The target is L-dopachrome isomerase from Mytilus, possibly a single domain of it: MCEQNYIEGGSKGQRFCPTLCIHMSFRSSHLCFVYSMPKIIIHTNIKNEDIPDDFEEKVAQKVSDVVGYPIEIIYVSVTPGDRMIHNGSRDPMAFVDIDTALKFNEEVNPGYTVKFQEFFTKALNIPLSRLVLHYHDAKVSDYGVYRRAPEYKHEQYFSQ

The starting binder is an antibody Fv with a heavy and a light chain: VH: QVQLVQSGAEVKKPGASVKVSCKASGYDFTQYRIHWVRQAPGQGLEWMGWIFPLYGITNYAQKVQGRVTMTADTSTSTAYMDLRSLRSDDTAVYYCARTEPPTNILVWGQGTTVTVSS VL: DIVMTQTPLSLSVTPGQPASISCKSSQSIEYIDGDTYLYWYLQKPGQPPQLLIYEVSNRASGVPDRFSGSGSGTDFTLKISRVEAEDVGIYYCMQYWKNLLTFGQGTKVEIK

Predicted starting complex, target first:
């Protein structure tokens, strides 16, 4: 499903879905599915009350600057208080899954890792040895995210 | 390898529009933000906005909001900047530039001179 | 809404002497981890800007070691230890924060 960048009270992102549009609707209900969205999923045994109130916002902004996606399309989810163990220890730790389309490969990932390791260890106050980053490079077609299609040209969206 | 090649110089009258193109090669055009930056004669660099081609998401500088439209044609790997209602103070060299995450170093086009004169 | 303010706006330097250019941001552009997207460009007449320094202090490939960058938070400096004739041009600081580009006004460097 394609999600429009919609803000009540007037500001809109628009857009769109250059990768796939559903052709079914003719006029007034032209749906366009965008199959890629940057998604960051964080699991940690740090308790909810010990995570900074603005953590999700800071994660979204850092990912936007490091990976280059517009912040408007980034999803962040944090699951605190998980039962976790590594090397026999239940000390603070985190798994960070970063899922996006066409941004991750063996050539660029080391540069991202340097930036994210510095950020997450500082933001969560955990040692590097207890942080795991997992990059998920999906095809654009692996996602179903709703965005309202523009009222015009289909060729732009099908040239991918 | 990464190249941005812009359209040629334009001469326009006040009130007209200009559309500058920026053809990208050597990378996946859809995945990287394209910025537009202009420079009036003898003046500094002025950011105009960016487009993210995959989604067609744009962000325009306040000074040009309402007069500029940035678009991208993914089939030709070409970004466009359309500036309307031209005034003489729009005379400038217009650059496209691509950010390269994670360092966000810019790769610049060669520039397009737009002259607005009566 | 970040403003980048460069000083001085013009510099006339005897060959072989040092030069220093200041760039101040209207608010901190540093992440909690210290990461800072602050850049220095040199623009020669008729050319697009050329990268000198990225992320505060890293020299771009091919940039001589007489160029160095430093700073943190809101205050950044480009230093040229010995100015040469080829260093003439306009120097810009630039920041990349929240996906926006903001340039300083530029500092024209000339040889006396």
């Amino acid at each position: 499903m394609c999600e429009q960048n919609y803000i009540e009270g007037g500001s809109k992102g628009q857009r769109f879905c250059p990768t796939l549009c559903i052709h079914m609707s003719f006029r007034s209900s032209h749906l366009c599915f965008v199959y890629s969205m940057p998604k960051i999923i964080i699991h940690t045994n740090i308790k909810n009350e010990d995570i900074p109130d603005d953590f999700e916002e800071k994660v979204a902004q850092k990912v936007s600057d490091v990976v280059g996606y517009p912040i408007e399309i980034i999803y962040v989810s944090v699951t605190p208080g998980d039962r976790m163990i590594h090397n026999g220890s239940r000390d603070p730790m985190a798994f960070v899954d970063i899922d996006t389309a066409l941004k991750f490969n063996e050539e660029v990932n080391p540069g991202y890792t340097v930036k994210f390791q510095e950020f997450f260890t500082k933001a969560l106050n955990i040692p590097l040895s207890r942080l795991v980053l997992h990059y998920h490079d999906a095809k654009v077609s692996d996602y179903g995210v709703y965005r309202r299609a523009p009222e015009y040209k289909h060729e732009q969206y099908f040239s991918q | 390898q990464v190249q941005l090649v812009q359209s040629g110089a334009e001469v326009k009258k006040p009130g007209a529009s200009v559309k500058v193109s920026c053809k990208a090669s050597g990378y996946d055009f859809t995945q990287y933000r394209i910025h537009w930056v202009r420079q009036a004669p003898g003046q500094g660099l002025e950011w105009m906005g960016w487009i993210f081609p995959l989604y067609g998401i744009t962000n325009y500088a306040q000074k040009v909001q309402g007069r500029v439209t940035m678009t991208a044609d993914t089939s030709t790997s070409t970004a466009y900047m359309d500036l309307r209602s031209l005034r003489s103070d729009d005379t400038a060299v217009y650059y496209c530039a691509r950010t390269e995450p994670p360092t966000n170093i810019l790769v610049w086009g060669q520039g397009t001179t737009v002259t607005v004169s009566s | 809404d970040i403003v980048m303010t460069q000083t001085p706006l013009s510099l006339s330097v005897t060959p072989g002497q040092p030069a220093s250019i200041s760039c101040k941001s209207s608010q901190s552009i540093e992440y909690i981890d210290g990461d800072t997207y602050l850049y220095w460009y040199l623009q020669k007449p008729g050319q697009p800007p050329q990268l000198l320094i990225y992320e505060v202090s890293n020299r771009a490939s091919g940039v001589p070691d007489r160029f160095s960058g430093s700073g943190s938070g809101t205050d950044f400096t480009l230093k040229i230890s010995r100015v040469e004739a080829e260093d003439v041009g306009i120097y810009y600081c630039m920041q990349y924060w929240k996906n926006l580009l903001t340039f300083g006004q530029g500092t024209k460097v000339e040889i006396k």

Numbering runs sequentially along each chain, without an antibody scheme. The site centres on target residues 61 to 73, where a helix bearing Lys62 and Asp65 leads into a loop bearing Tyr69 and Pro70. The heavy chain covers this loop and reaches target Ser36 and Lys103. The light chain lies across the helix and another that carries target Lys115, Glu118 and Phe119. All structures and changes in binding here come from computation, not experiment.

## Round 1: heavy Arg33Ile

Heavy Arg33Ile, in CDR-H1, is predicted to bind far better and is carried forward. Arginine hydrogen-bonds to the backbone of target Gly68, whereas isoleucine rests against target Pro70. A compact nonpolar group probably suits the proline ring better than a long, charged one that is costly to strip of water. The binder also resettles, bringing heavy Asp28 against target Leu102 and heavy Tyr32 against target Lys103, so the gain may not be purely local.

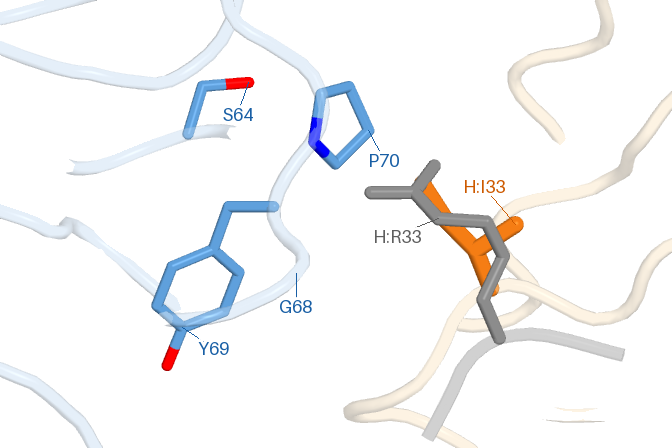
Heavy Arg33Ile, with the old side chain gray, the new one orange, and target residues including Gly68 and Pro70 blue. These views use one predicted model apiece and draw its polar contacts as dashes; some don't hold up in repeat predictions, and the text doesn't count them.

## Round 2: heavy Gln31Leu

With heavy Gln31Leu, predicted affinity stays about level with the best design so far, so glutamine remains. This CDR-H1 position trades a hydrogen bond to target Ser36 for nonpolar contact with target Leu102, and the changes may cancel. Its backbone bond to target Lys103 survives, as backbone bonds often do.

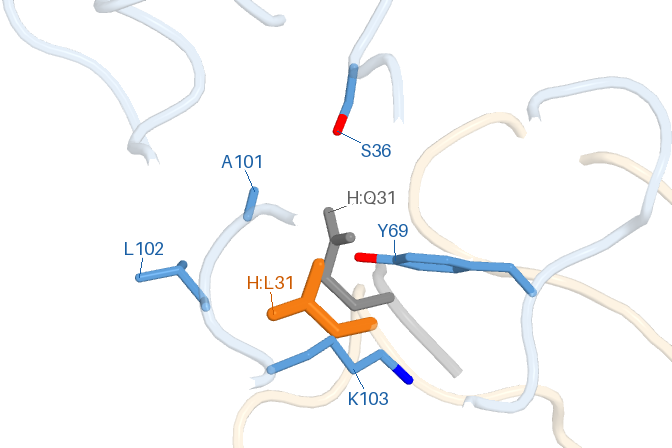
Heavy Gln31Leu beside target Ser36, Leu102 and Lys103.

## Round 3: light Ile32Phe

Light Ile32Phe, in CDR-L1, ranks about the same and is not kept. Both side chains touch target Lys122 and Ala123, but the ring reaches target Lys58 in place of Phe119. Neighbouring light Asp33 likewise moves a hydrogen bond from target Phe119 to Lys122. The extra bulk seems to rearrange contacts without improving them.

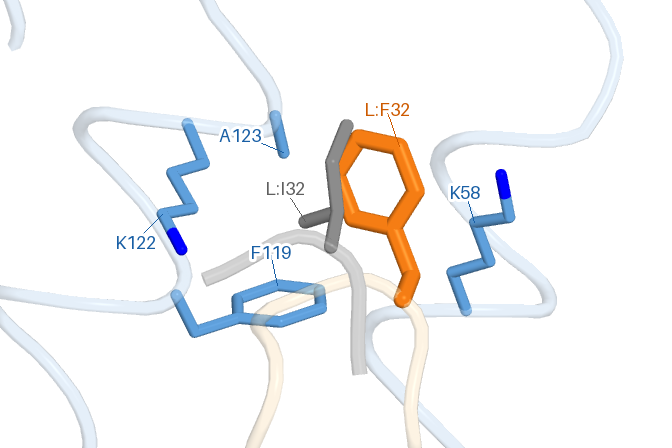
Light Ile32Phe among target Lys58, Phe119, Lys122 and Ala123.

## Round 4: light Tyr37Gly

Light Tyr37Gly leaves the modelled interaction essentially unchanged and is set aside. The CDR-L1 tyrosine lies against target Asp65, Val66 and Lys115 and hydrogen-bonds to that lysine, while glycine makes no lasting contact. The ring may contribute little overall, or new contacts may compensate, such as a bond from light Asn99 to target Asp65.

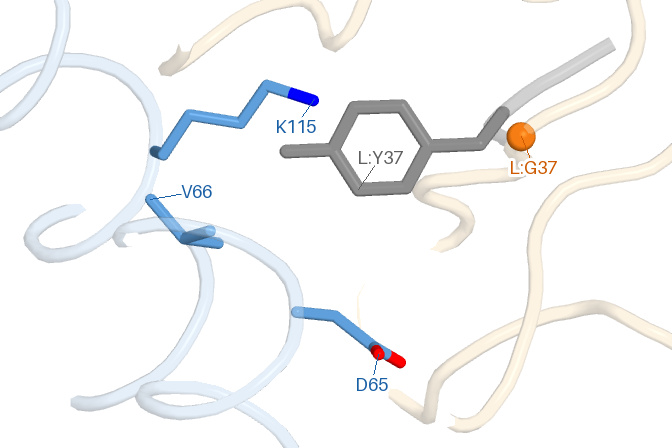
Light Tyr37Gly facing target Asp65, Val66 and Lys115.

## Round 5: heavy Phe52Val

Predicted affinity is lower with heavy Phe52Val, which is dropped. The CDR-H2 phenylalanine spans target Tyr69, Pro70 and Ile73, but valine reaches only the proline. The CDR-H1 contacts that heavy Asp28 and Tyr32 gained in round 1 also disappear. Hydrophobicity alone appears insufficient on a patch this broad.

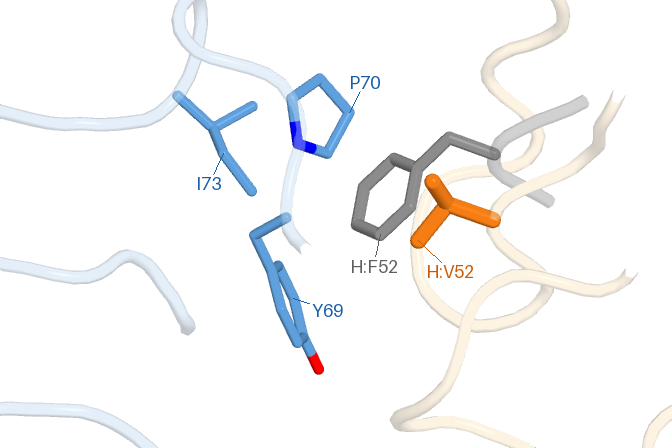
Heavy Phe52Val over target Tyr69, Pro70 and Ile73.

## Round 6: light Asp33Asn

Light Asp33Asn is predicted to bind worse, so aspartate stays in CDR-L1. Asparagine has a similar shape but no charge, and it loses both the salt bridge to target Lys62 and the hydrogen bond to the backbone of target Phe119. These interactions probably outweigh any repulsion between the aspartate and nearby target Glu118.

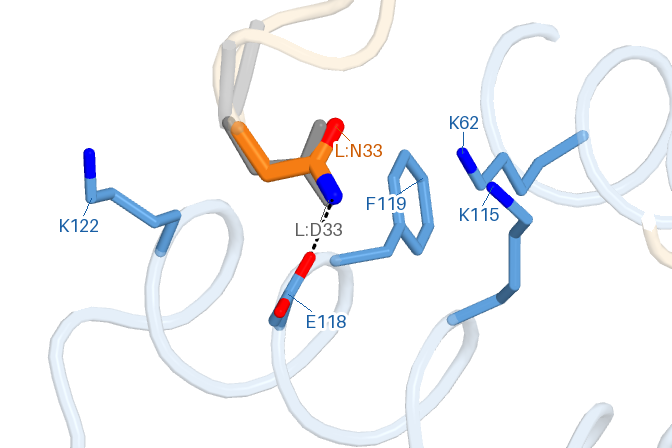
Light Asp33Asn with target Lys62, Glu118 and Phe119.

## Round 7: light Tyr37Gln

The modelled interaction gets stronger with light Tyr37Gln, which joins heavy Arg33Ile in the best design so far. Glutamine only grazes target Asp65 and Lys115, where tyrosine made close contact. The binder adjusts its position, and light Asn99 gains a hydrogen bond to the backbone of target Tyr69. Removing the ring cannot be the whole story, since glycine brought no gain. A flexible polar side chain may allow better seating, though its own contacts do not explain the result.

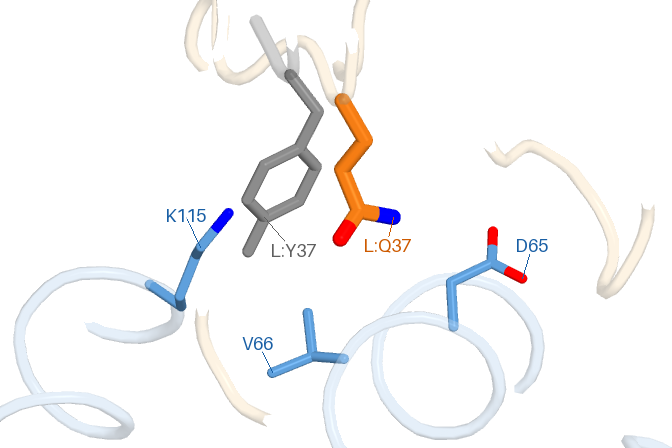
Light Tyr37Gln near target Asp65, Val66 and Lys115.

## Round 8: heavy Tyr55Phe

Heavy Tyr55Phe ranks worse than the best design so far and is discarded. Removing the hydroxyl from this CDR-H2 residue removes its hydrogen bond to the backbone of target Ser36. The ring still meets target Ile73 and adds target Tyr35 and Met37, but that contact apparently cannot replace the polar anchor.

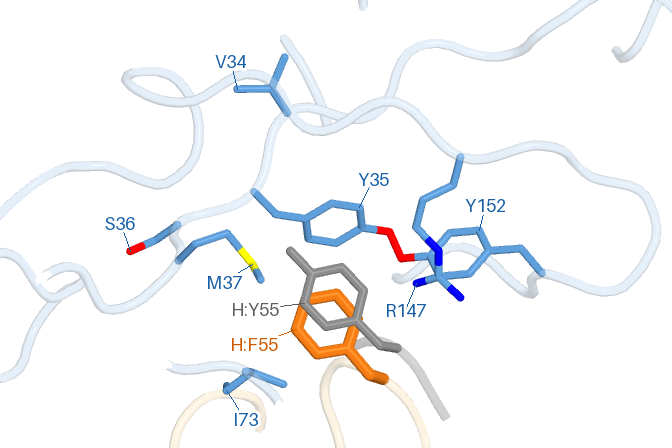
Heavy Tyr55Phe alongside target Tyr35, Ser36, Met37 and Ile73.

## Round 9: light Lys98Glu

Light Lys98Glu is far less likely to bind, by the model, and is rejected. The CDR-L3 lysine leans on target Gln61 and bonds through its backbone to target Asp65. The variant cannot be placed reliably, so its contacts are unknown. Repulsion between the new glutamate and target Asp65 is a plausible cause.

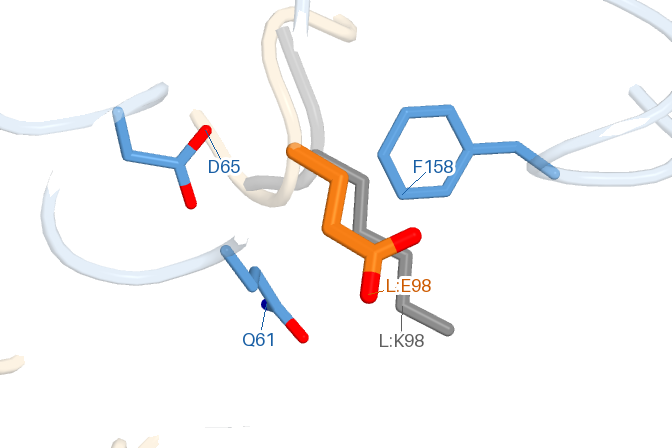
Light Lys98Glu, overlaid on the earlier design's pose, with target Gln61 and Asp65.

## Round 10: heavy Tyr55Ile

Heavy Tyr55Ile lowers predicted affinity, and tyrosine is retained. Isoleucine makes only glancing contact with target Ile73 and Arg147 and cannot bond to the backbone of target Ser36. Phenylalanine lacked that bond too, which strengthens the inference that the hydroxyl matters.

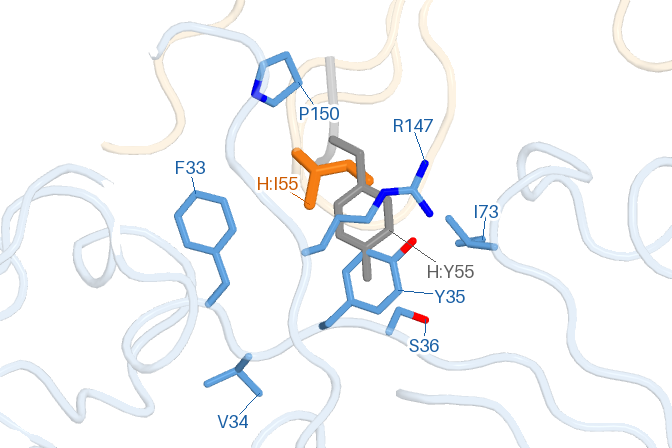
Heavy Tyr55Ile with target Ser36, Ile73 and Arg147.

## Round 11: heavy Asn104Lys

With heavy Asn104Lys, in CDR-H3, the modelled interaction gets weaker, and the mutation is left behind. Lysine keeps asparagine's hydrogen bond to the backbone of target Asp65 and also presses against that residue. However, light Tyr96 loses contact with target Asp65, light Ile32 leaves target Lys122, and light Asp35 no longer nestles against target Lys115. The larger side chain may disturb the light chain's fit.

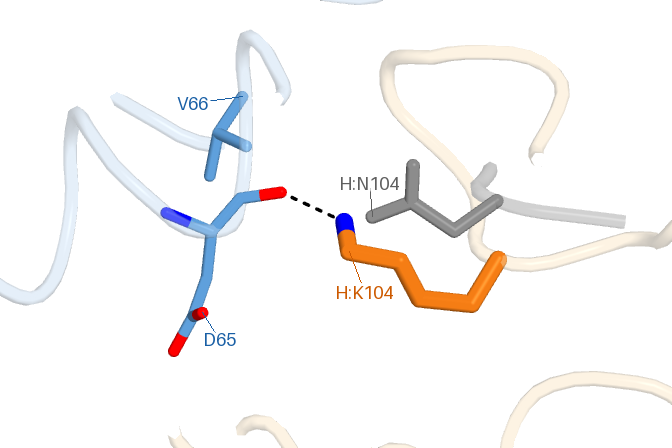
Heavy Asn104Lys next to target Asp65 and Val66.

## Round 12: light Tyr31Gln

Light Tyr31Gln is predicted to bind about equally well and is not adopted. The CDR-L1 tyrosine lies along target Gln61, Lys62 and Asp65, hydrogen-bonding to the last. Glutamine keeps a bond to that aspartate and adds one to the lysine, perhaps offsetting the loss of the ring.

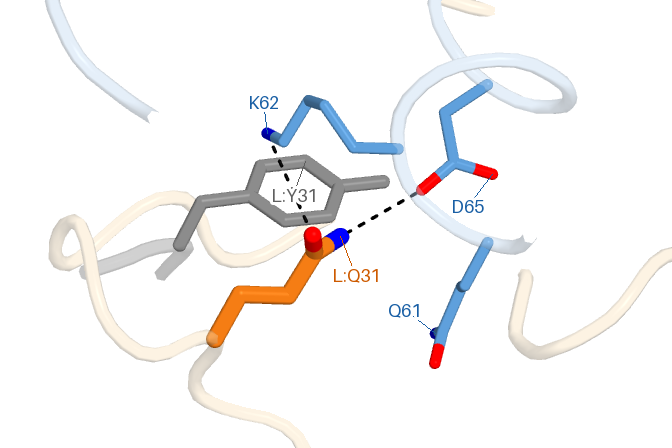
Light Tyr31Gln against target Gln61, Lys62 and Asp65.

## Round 13: heavy Trp50His

Heavy Trp50His makes no clear difference to predicted affinity, so tryptophan stays in CDR-H2. The smaller histidine gives up the contact with target Pro70, and light Asn99 loses its bond to target Tyr69. Neither seems essential, which cautions against crediting that bond alone for round 7.

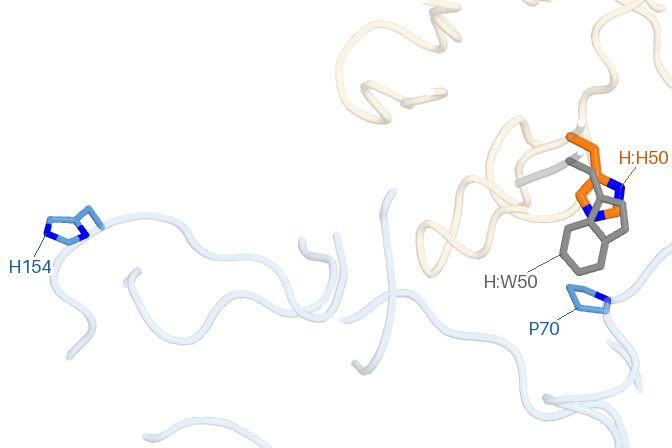
Heavy Trp50His with target Pro70 and His154.

## Round 14: heavy Asn104Leu

Heavy Asn104Leu ranks worse and is not kept. Leucine touches target Asp65 but cannot hydrogen-bond to its backbone. Lysine kept that bond and still fared worse, so a shared cause is plausible. Both replacements are larger than asparagine, and both loosen light Ile32 from target Lys122 and light Asp35 from target Lys115.

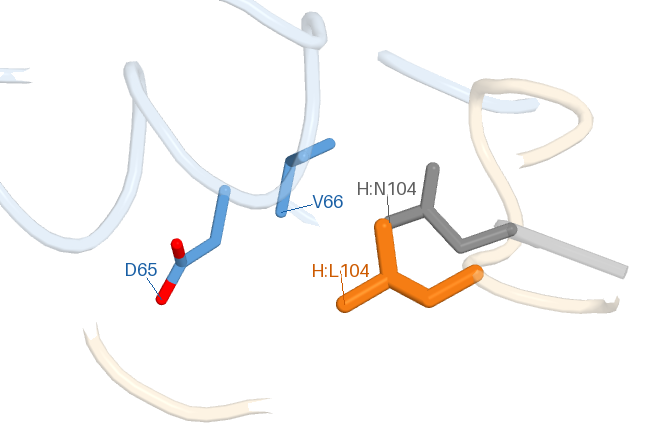
Heavy Asn104Leu beside target Asp65 and Val66.

## The resulting design

The best design overall is heavy Arg33Ile/light Tyr37Gln. It is predicted to bind far better than the start, with moderate confidence in the modelled interface.

Its sequence is: VH: QVQLVQSGAEVKKPGASVKVSCKASGYDFTQYIIHWVRQAPGQGLEWMGWIFPLYGITNYAQKVQGRVTMTADTSTSTAYMDLRSLRSDDTAVYYCARTEPPTNILVWGQGTTVTVSS VL: DIVMTQTPLSLSVTPGQPASISCKSSQSIEYIDGDTQLYWYLQKPGQPPQLLIYEVSNRASGVPDRFSGSGSGTDFTLKISRVEAEDVGIYYCMQYWKNLLTFGQGTKVEIK

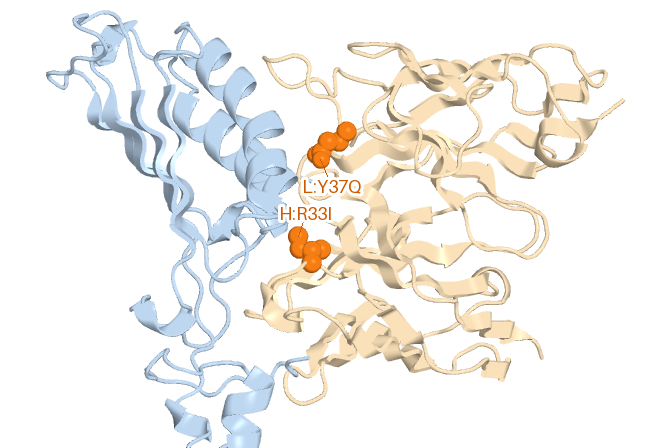
The whole complex, with the target pale blue, the binder pale orange, and the side chains from heavy Arg33Ile/light Tyr37Gln as orange spheres.

Around target Tyr69, Pro70 and Ile73, the predictions favor nonpolar cover, with isoleucine rather than arginine at heavy 33 and a broad ring at heavy 52. Beside that patch, they favor tyrosine at heavy 55, whose hydroxyl reaches the backbone of target Ser36.

Along the helices, they favor matched charges and modest polar side chains. Light Asp33 pairs with target Lys62, while light Asp35 and Glu55, neither of them varied, pair with target Lys115. Near target Asp65, the preferred residues are asparagine at heavy 104, lysine at light 98 and glutamine at light 37. Heavy 31 and 50 and light 31 and 32 each tolerate the one replacement tried.

By the model, the changes to avoid are shrinking heavy 52, removing the hydroxyl at heavy 55, enlarging heavy 104, neutralizing light 33 and, above all, placing glutamate at light 98, close to target Asp65.